Client: The target is an NlpC/P60 domain-containing protein: MDHYYVVPARMRHDGDRNPPPGALLYWRIPGQRAGHVSIYLGDGLIASNDILAKGRIDIVPADLIEKKWGARYVGWTVPYFPHAVR

The starting nanobody, numbered sequentially along its chain, is: QVQLVESGGGLVQAGGSLRLSCAASGYIDSRYIMGWYRQAPGKERELVAGIILRRDITYYADSVKGRFTISRDNAKNTVYLQMNSLKPEDTAVYYCAAKEARFGAKPYWGQGTQVTVSS

Modelled complex:
Amino acid sequence: MDHYYVVPARMRHDGDRNPPPGALLYWRIPGQRAGHVSIYLGDGLIASNDILAKGRIDIVPADLIEKKWGARYVGWTVPYFPHAVR
Amino acid sequence: QVQLVESGGGLVQAGGSLRLSCAASGYIDSRYIMGWYRQAPGKERELVAGIILRRDITYYADSVKGRFTISRDNAKNTVYLQMNSLKPEDTAVYYCAAKEARFGAKPYWGQGTQVTVSS
């Protein structure tokens, strides 16, 4: 099950390419069961694991994930903390 | 509305160096990301290096990190790729790209310049 779809539907922004800084961007990568998540930094930039080197976080243009991995953009959410006190 | 013209490609021996230039015409400012990509015969175009102009952040494909350097001359509206310690595997057509930083913006591409590294 994709982490994106465990977030409540009202918090999901399917396909919207105008996320606020701090949002999580969700991706599907061909040939992988699990999706990929990156952090949107604003100005078209993301922080992503493994995009330039395995085991490393790099700041890159968000569109690089689509080009390099053939990834499909799913949508964005604000960070979701199901165990938060309230 | 933006045109990009690459230059500086050529034939060079393994271990040698080349400097590629990308001259931009039209409106390019700090809201842009500029980069170099390459495509070898029978392969898909791949990232080489990029520079995020507003934040002065550079990023590199792992295969070229430490050997290639991307830079910009603000006065000339030009981006460079200094390519050192060239290997035969670096042989490709090198393309300059420019896009607005905005997520989902379409890039402009140059026509490419051939780099051939002989062993």

Consultant: None of these binders has been made or tested, so every structure and binding effect is a prediction.

Client: Do A101P, R102L, F103L and A105P give the target a stronger partner than the starting design?

Consultant: No, a far weaker one is predicted, with no reliable pose. In the binder's CDR3, Phe103 fits among target Arg17, Pro19, Leu25, Trp27, Ala62 and Tyr73, and Ala101 makes a backbone hydrogen bond to target Gly44. Leucine may underfill that pocket, and prolines may distort the loop. The starting design remains the template, our best so far.

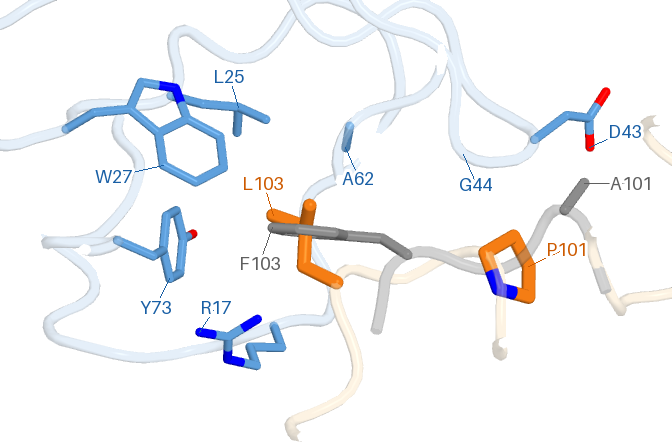
F103L and A101P near target Trp27, Gly44 and Tyr73, with old side chains gray, new ones orange and target residues blue. Only one of the repeated predictions is pictured each time, with dashes for its possible hydrogen bonds; the text counts only contacts that most of the models share.

Client: Do R102G and F103W leave the binder's affinity intact?

Consultant: Predicted affinity actually increases, making this the template. Trp103 keeps the pocket contacts and adds a hydrogen bond to target Glu66, which phenylalanine's ring cannot offer. Gly102 forms a backbone hydrogen bond with target Asp43, which Arg102 only grazed. These gains may outweigh losing the Ala101 backbone bond and binder Arg55's salt bridge to Asp43.

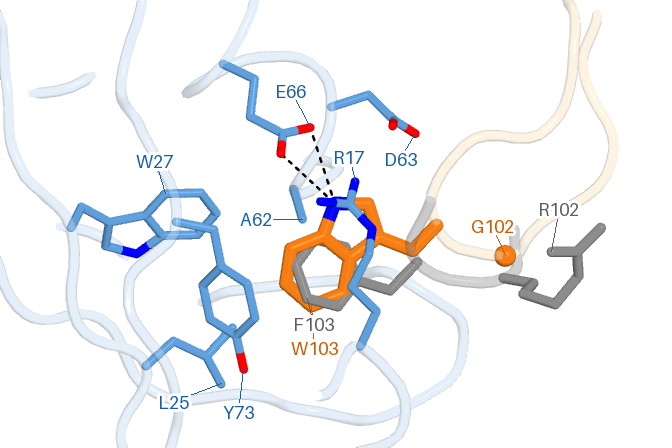
F103W and R102G near target Trp27, Asp63 and Glu66.

Client: Is the G102Q, W103N mutant a stronger binder than the template?

Consultant: No, it is predicted to be far weaker, and finds no dependable pose. Small, polar asparagine probably cannot replace tryptophan's broad contact with a largely hydrophobic pocket, though Gln102 may contribute.

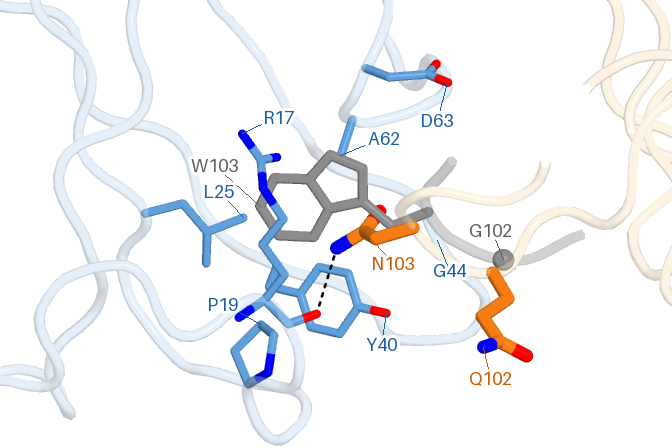
W103N and G102Q near target Pro19, Leu25 and Gly44.

Client: True or false: R31N, E100R, A101S and K106E would cost the binder some binding.

Consultant: False; it gains predicted binding and becomes the template. Ala101 rested against target Asp43, and serine's hydroxyl now hydrogen-bonds to it. The other three positions make no lasting target contact before or after, but their charge changes could also matter.

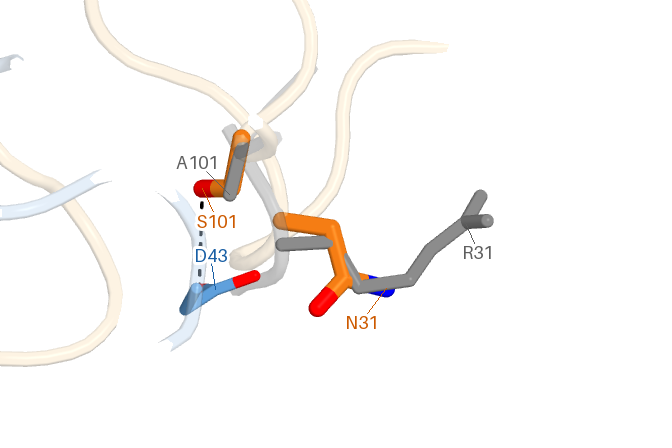
A101S and R31N, with target Asp43.

Client: Would I52L, G102V, W103Y and G104Y compromise the binder's hold?

Consultant: Yes, severely, in the prediction. Tyr103 still occupies the pocket, hydrogen-bonding to target Trp27 and Glu66, and Leu52 keeps Ile52's contact with target Leu45. But the backbone bonds from Gly102 and Gly104 to target Asp43 and Asp63 disappear, suggesting that these bulkier residues disturb the loop's fit.

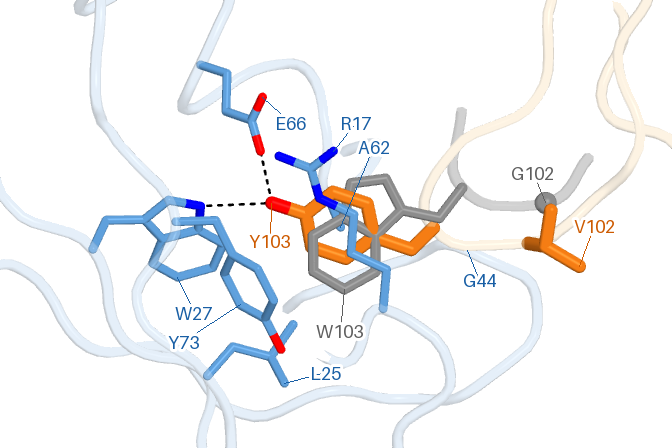
W103Y and G102V near target Trp27, Gly44 and Glu66.

Client: Do K99E, S101A, G102E and E106K give the target a stronger partner?

Consultant: No, a roughly equivalent one is predicted, so the template stays. Lys99's salt bridge to target Asp63 becomes a pairing of like charges, and positions 101 and 102 lose their hydrogen bonds to target Asp43. The contacts don't explain this tolerance, but those bonds appear dispensable.

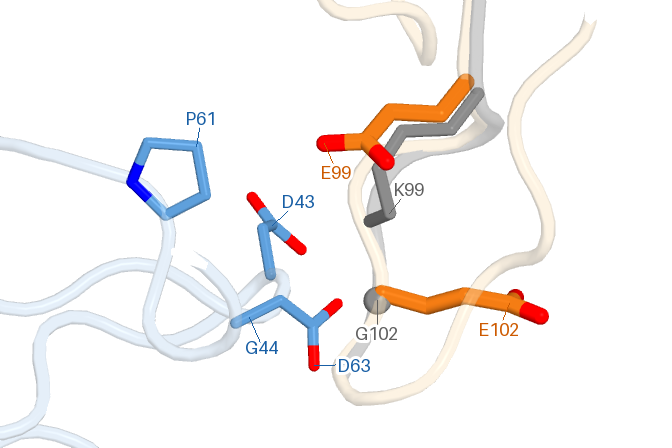
G102E and K99E near target Asp43 and Asp63.

Client: Does affinity survive I52L, R54Y, S101K and W103L?

Consultant: No, predicted affinity drops sharply, and the pose becomes uncertain. The changes remove Trp103's ring, Ser101's hydroxyl and the charge of Arg54, which in this template forms a salt bridge from CDR2 to target Asp43. Their shares can't be separated.

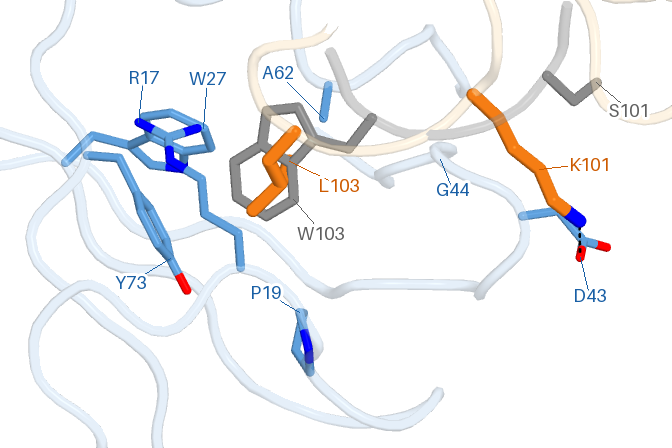
W103L and S101K near target Trp27, Asp43 and Tyr73.

Client: Is the S30N, M34P mutant a stronger binder?

Consultant: Yes, it is predicted to be stronger, and becomes the template. Neither CDR1 position touches the target consistently, before or after. Proline might stiffen the loop, but the contacts offer no explanation.

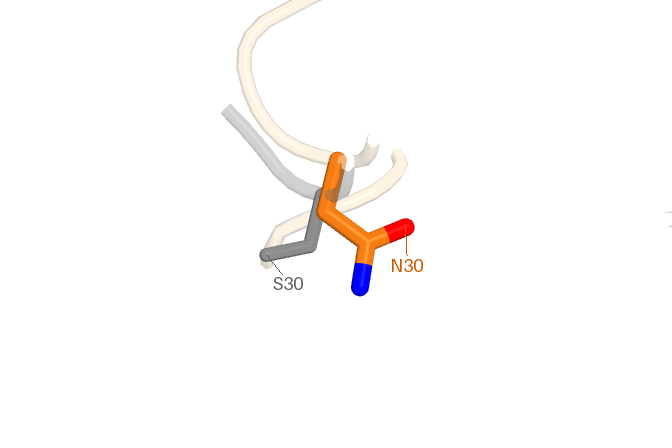
S30N, with no target residue close enough to draw.

Client: True or false: R54Y and R55E would cost some binding.

Consultant: True; much of the predicted binding is lost, along with any clear pose. Arg54 pairs with target Asp43, while Arg55 hydrogen-bonds to the backbone of target Leu41 and lies against Leu45. Replacing two positive charges with a neutral and a negative one probably suits this acidic spot poorly.

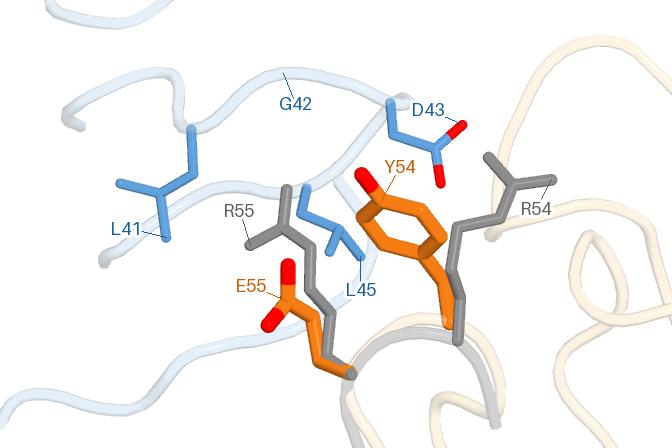
R55E and R54Y, laid onto the template's pose, near target Leu41, Asp43 and Leu45.

Client: Would I57S and E106Y compromise the hold?

Consultant: Yes, a looser hold is predicted. Binder Ile57 makes a hydrophobic contact with target Ile59 that the shorter, polar serine loses, and binder Arg55's bond to target Leu41 goes too. Position 106 has no stable contact either way, so I57S is the likelier cause.

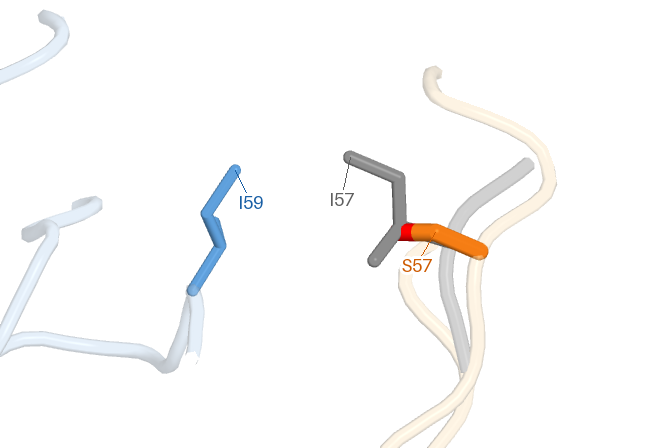
I57S beside target Ile59.

Client: Do D29N and Y32W give the target a stronger partner?

Consultant: No, predicted binding is about equal, and the template stays. That fits two CDR1 positions where neither the old nor the new residues settle against the target.

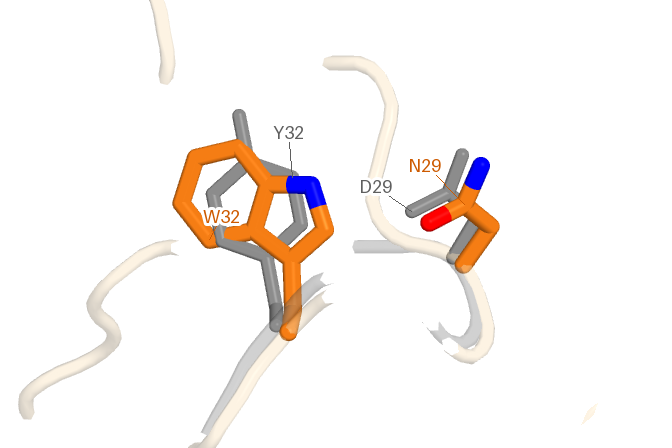
D29N and Y32W, with no target residue close enough to draw.

Client: Do S101G and G104M leave affinity intact?

Consultant: No, computed affinity falls steeply. Position 101 now only brushes target Asp43, with either residue. Met104 reaches target Arg17 but loses Gly104's backbone bond to target Asp63, and the binder's framework contacts with target Ala53 and Arg56 loosen. I infer that the loop fits best without a side chain at 104.

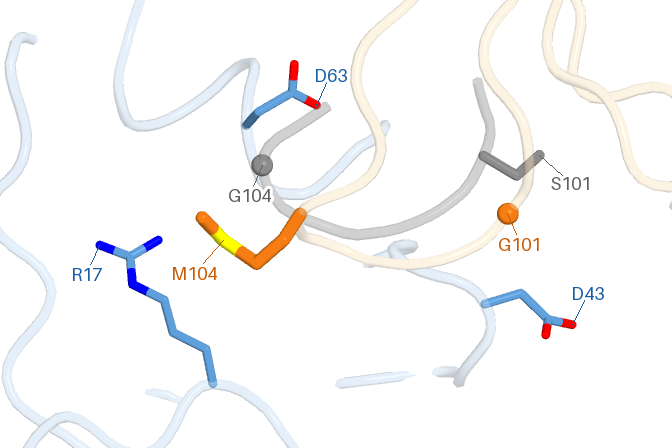
G104M and S101G near target Arg17, Asp43 and Asp63.

Client: Is the R55I, Y59R mutant a stronger binder?

Consultant: No, it is expected to be much weaker, with no convincing pose. Binder Tyr59 covers target Leu52, Val60 and Pro61, a nonpolar patch that probably prefers a ring to a charge. Isoleucine also cannot supply Arg55's side-chain hydrogen bonding.

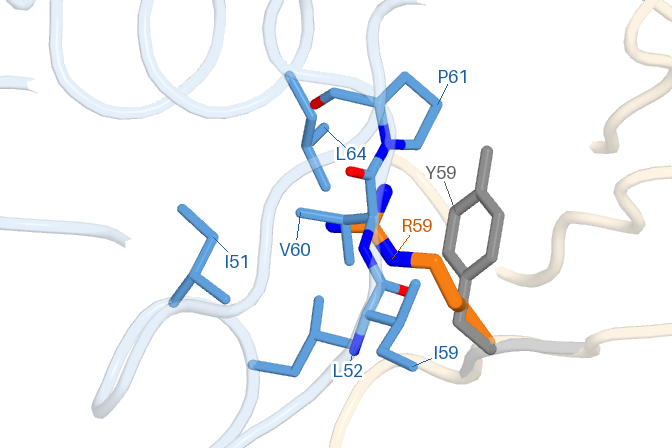
Y59R, laid onto the template's pose, near target Leu52, Val60 and Pro61.

Client: True or false: I52Y and W103L would cost some binding.

Consultant: True; the predicted loss is large, and no pose is trustworthy. Leucine lacks Trp103's breadth and its hydrogen bond to target Glu66, while tyrosine may be too bulky where Ile52 meets target Leu45.

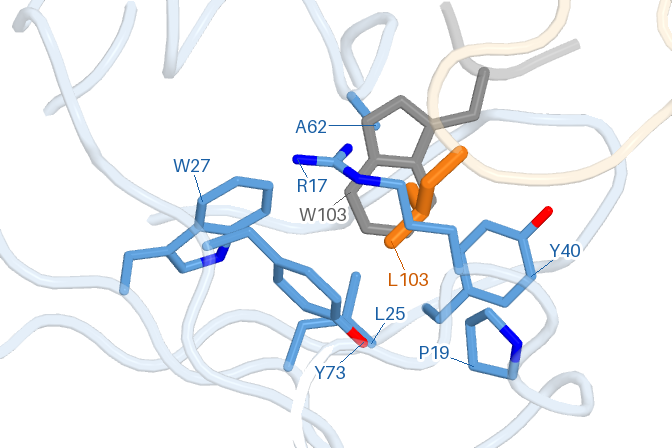
W103L among target Leu25, Trp27 and Tyr73.

Client: Would I33L and Y59L compromise the hold?

Consultant: Yes, badly, according to the prediction. Leu33 preserves Ile33's contact with target Pro61. Leu59 still touches target Leu52 and Val60 but no longer Pro61, and framework contacts again loosen. Hydrophobicity alone seems insufficient at 59, though I33L could share the blame.

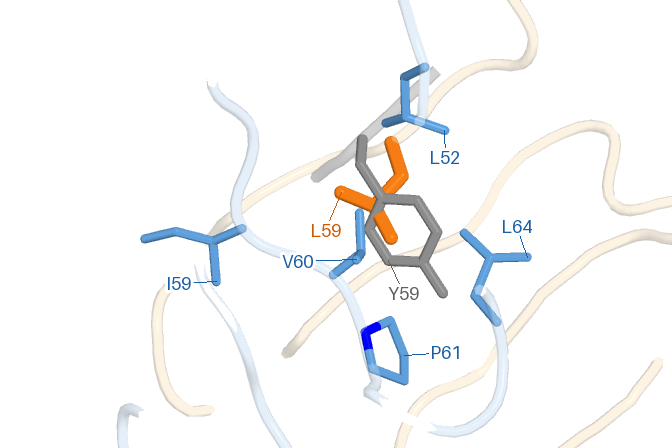
Y59L near target Leu52, Val60 and Pro61.

Client: Do R54G and W103I give the target a stronger partner?

Consultant: No, a much weaker one is predicted, without a settled pose. Glycine cannot make Arg54's salt bridge to target Asp43, and branched isoleucine is probably a poor substitute for a flat ring in the pocket.

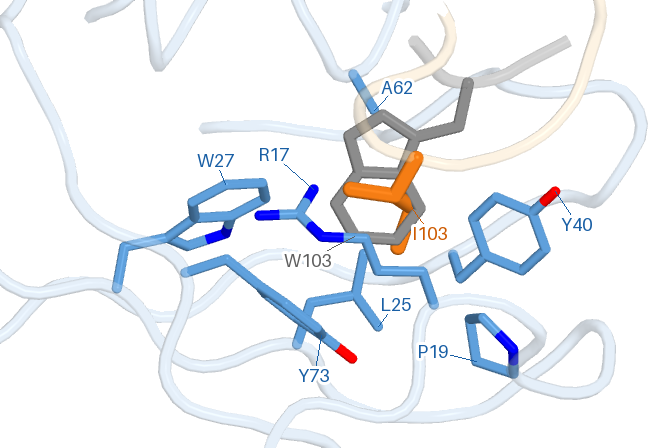
W103I among target Pro19, Trp27 and Tyr73.

Client: Does affinity hold up with I33V and Y59A?

Consultant: No, modelled affinity drops heavily, and the binder has no clear placement. Both changes shrink side chains that rest on target Pro61, presumably leaving that patch poorly covered.

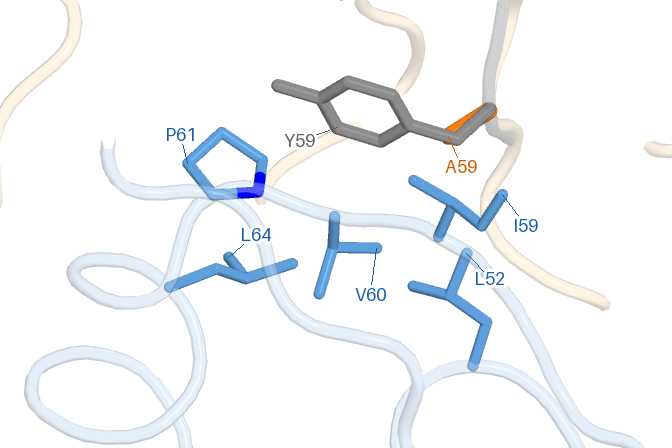
Y59A, laid onto the template's pose, near target Leu52, Val60 and Pro61.

Client: Is the I33F, R54I, Y59D, G104S mutant a stronger binder?

Consultant: No, it is predicted to be far weaker, with no reliable pose. It enlarges the residue beside target Pro61, removes a salt bridge to target Asp43, puts a charge on the nonpolar patch and adds a side chain near target Asp63. Any of these could hurt.

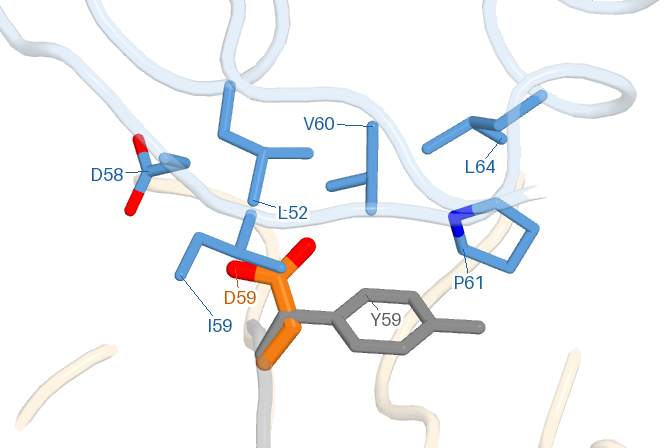
Y59D, laid onto the template's pose, near target Leu52, Asp58 and Pro61.

Client: True or false: I52V and W103M would cost some binding.

Consultant: True; predicted binding falls greatly. Val52 still touches target Leu45. Met103 stays in the pocket and reaches target Tyr40, but loses contact with Trp27 and the bond to Glu66. Binder Arg55 regains its salt bridge to target Asp43, apparently too little to compensate.

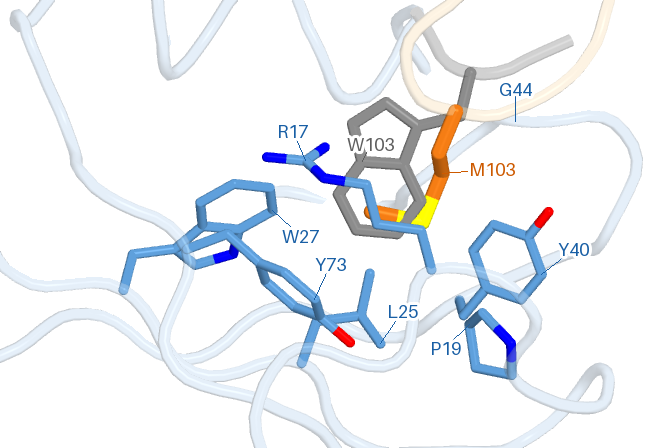
W103M among target Leu25, Trp27 and Tyr40.

Client: Which design is best overall?

Consultant: The one carrying S30N, R31N, M34P, E100R, A101S, R102G, F103W and K106E. It is predicted to bind far better than the starting design, with moderate confidence in its interface.

Its sequence is: QVQLVESGGGLVQAGGSLRLSCAASGYIDNNYIPGWYRQAPGKERELVAGIILRRDITYYADSVKGRFTISRDNAKNTVYLQMNSLKPEDTAVYYCAAKRSGWGAEPYWGQGTQVTVSS

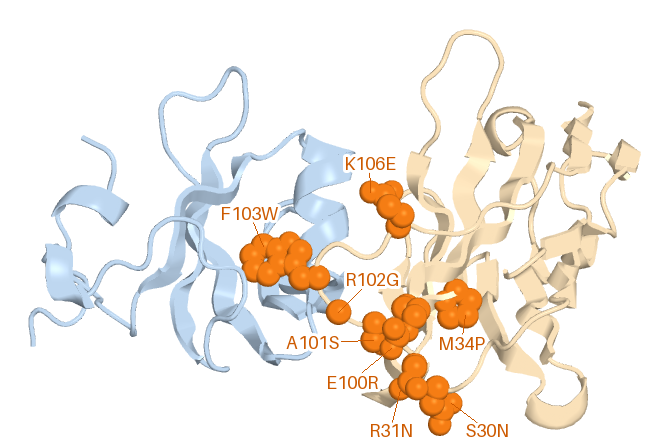
The final complex, with the target pale blue, the binder pale orange and changed side chains as orange spheres.

Client: What does this target want from a binder?

Consultant: The predictions favor a large aromatic at binder position 103, ideally tryptophan, filling the pocket around target Trp27 and Tyr73 and bonding to Glu66. They favor glycine at 104, its backbone against target Asp63, while 102 seems more tolerant. Binder Tyr59 and Ile33 cover the nonpolar patch around target Pro61, Ile52 and Ile57 meet target Leu45 and Ile59, and arginines at 54 and 55 suit target Asp43 and the Leu41 backbone.

They disfavor nonaromatic residues at 103, replacing Tyr59 or Gly104, a small polar residue at 57, and removing those arginines. Every mutant combines several changes, so these preferences for single positions remain inferences.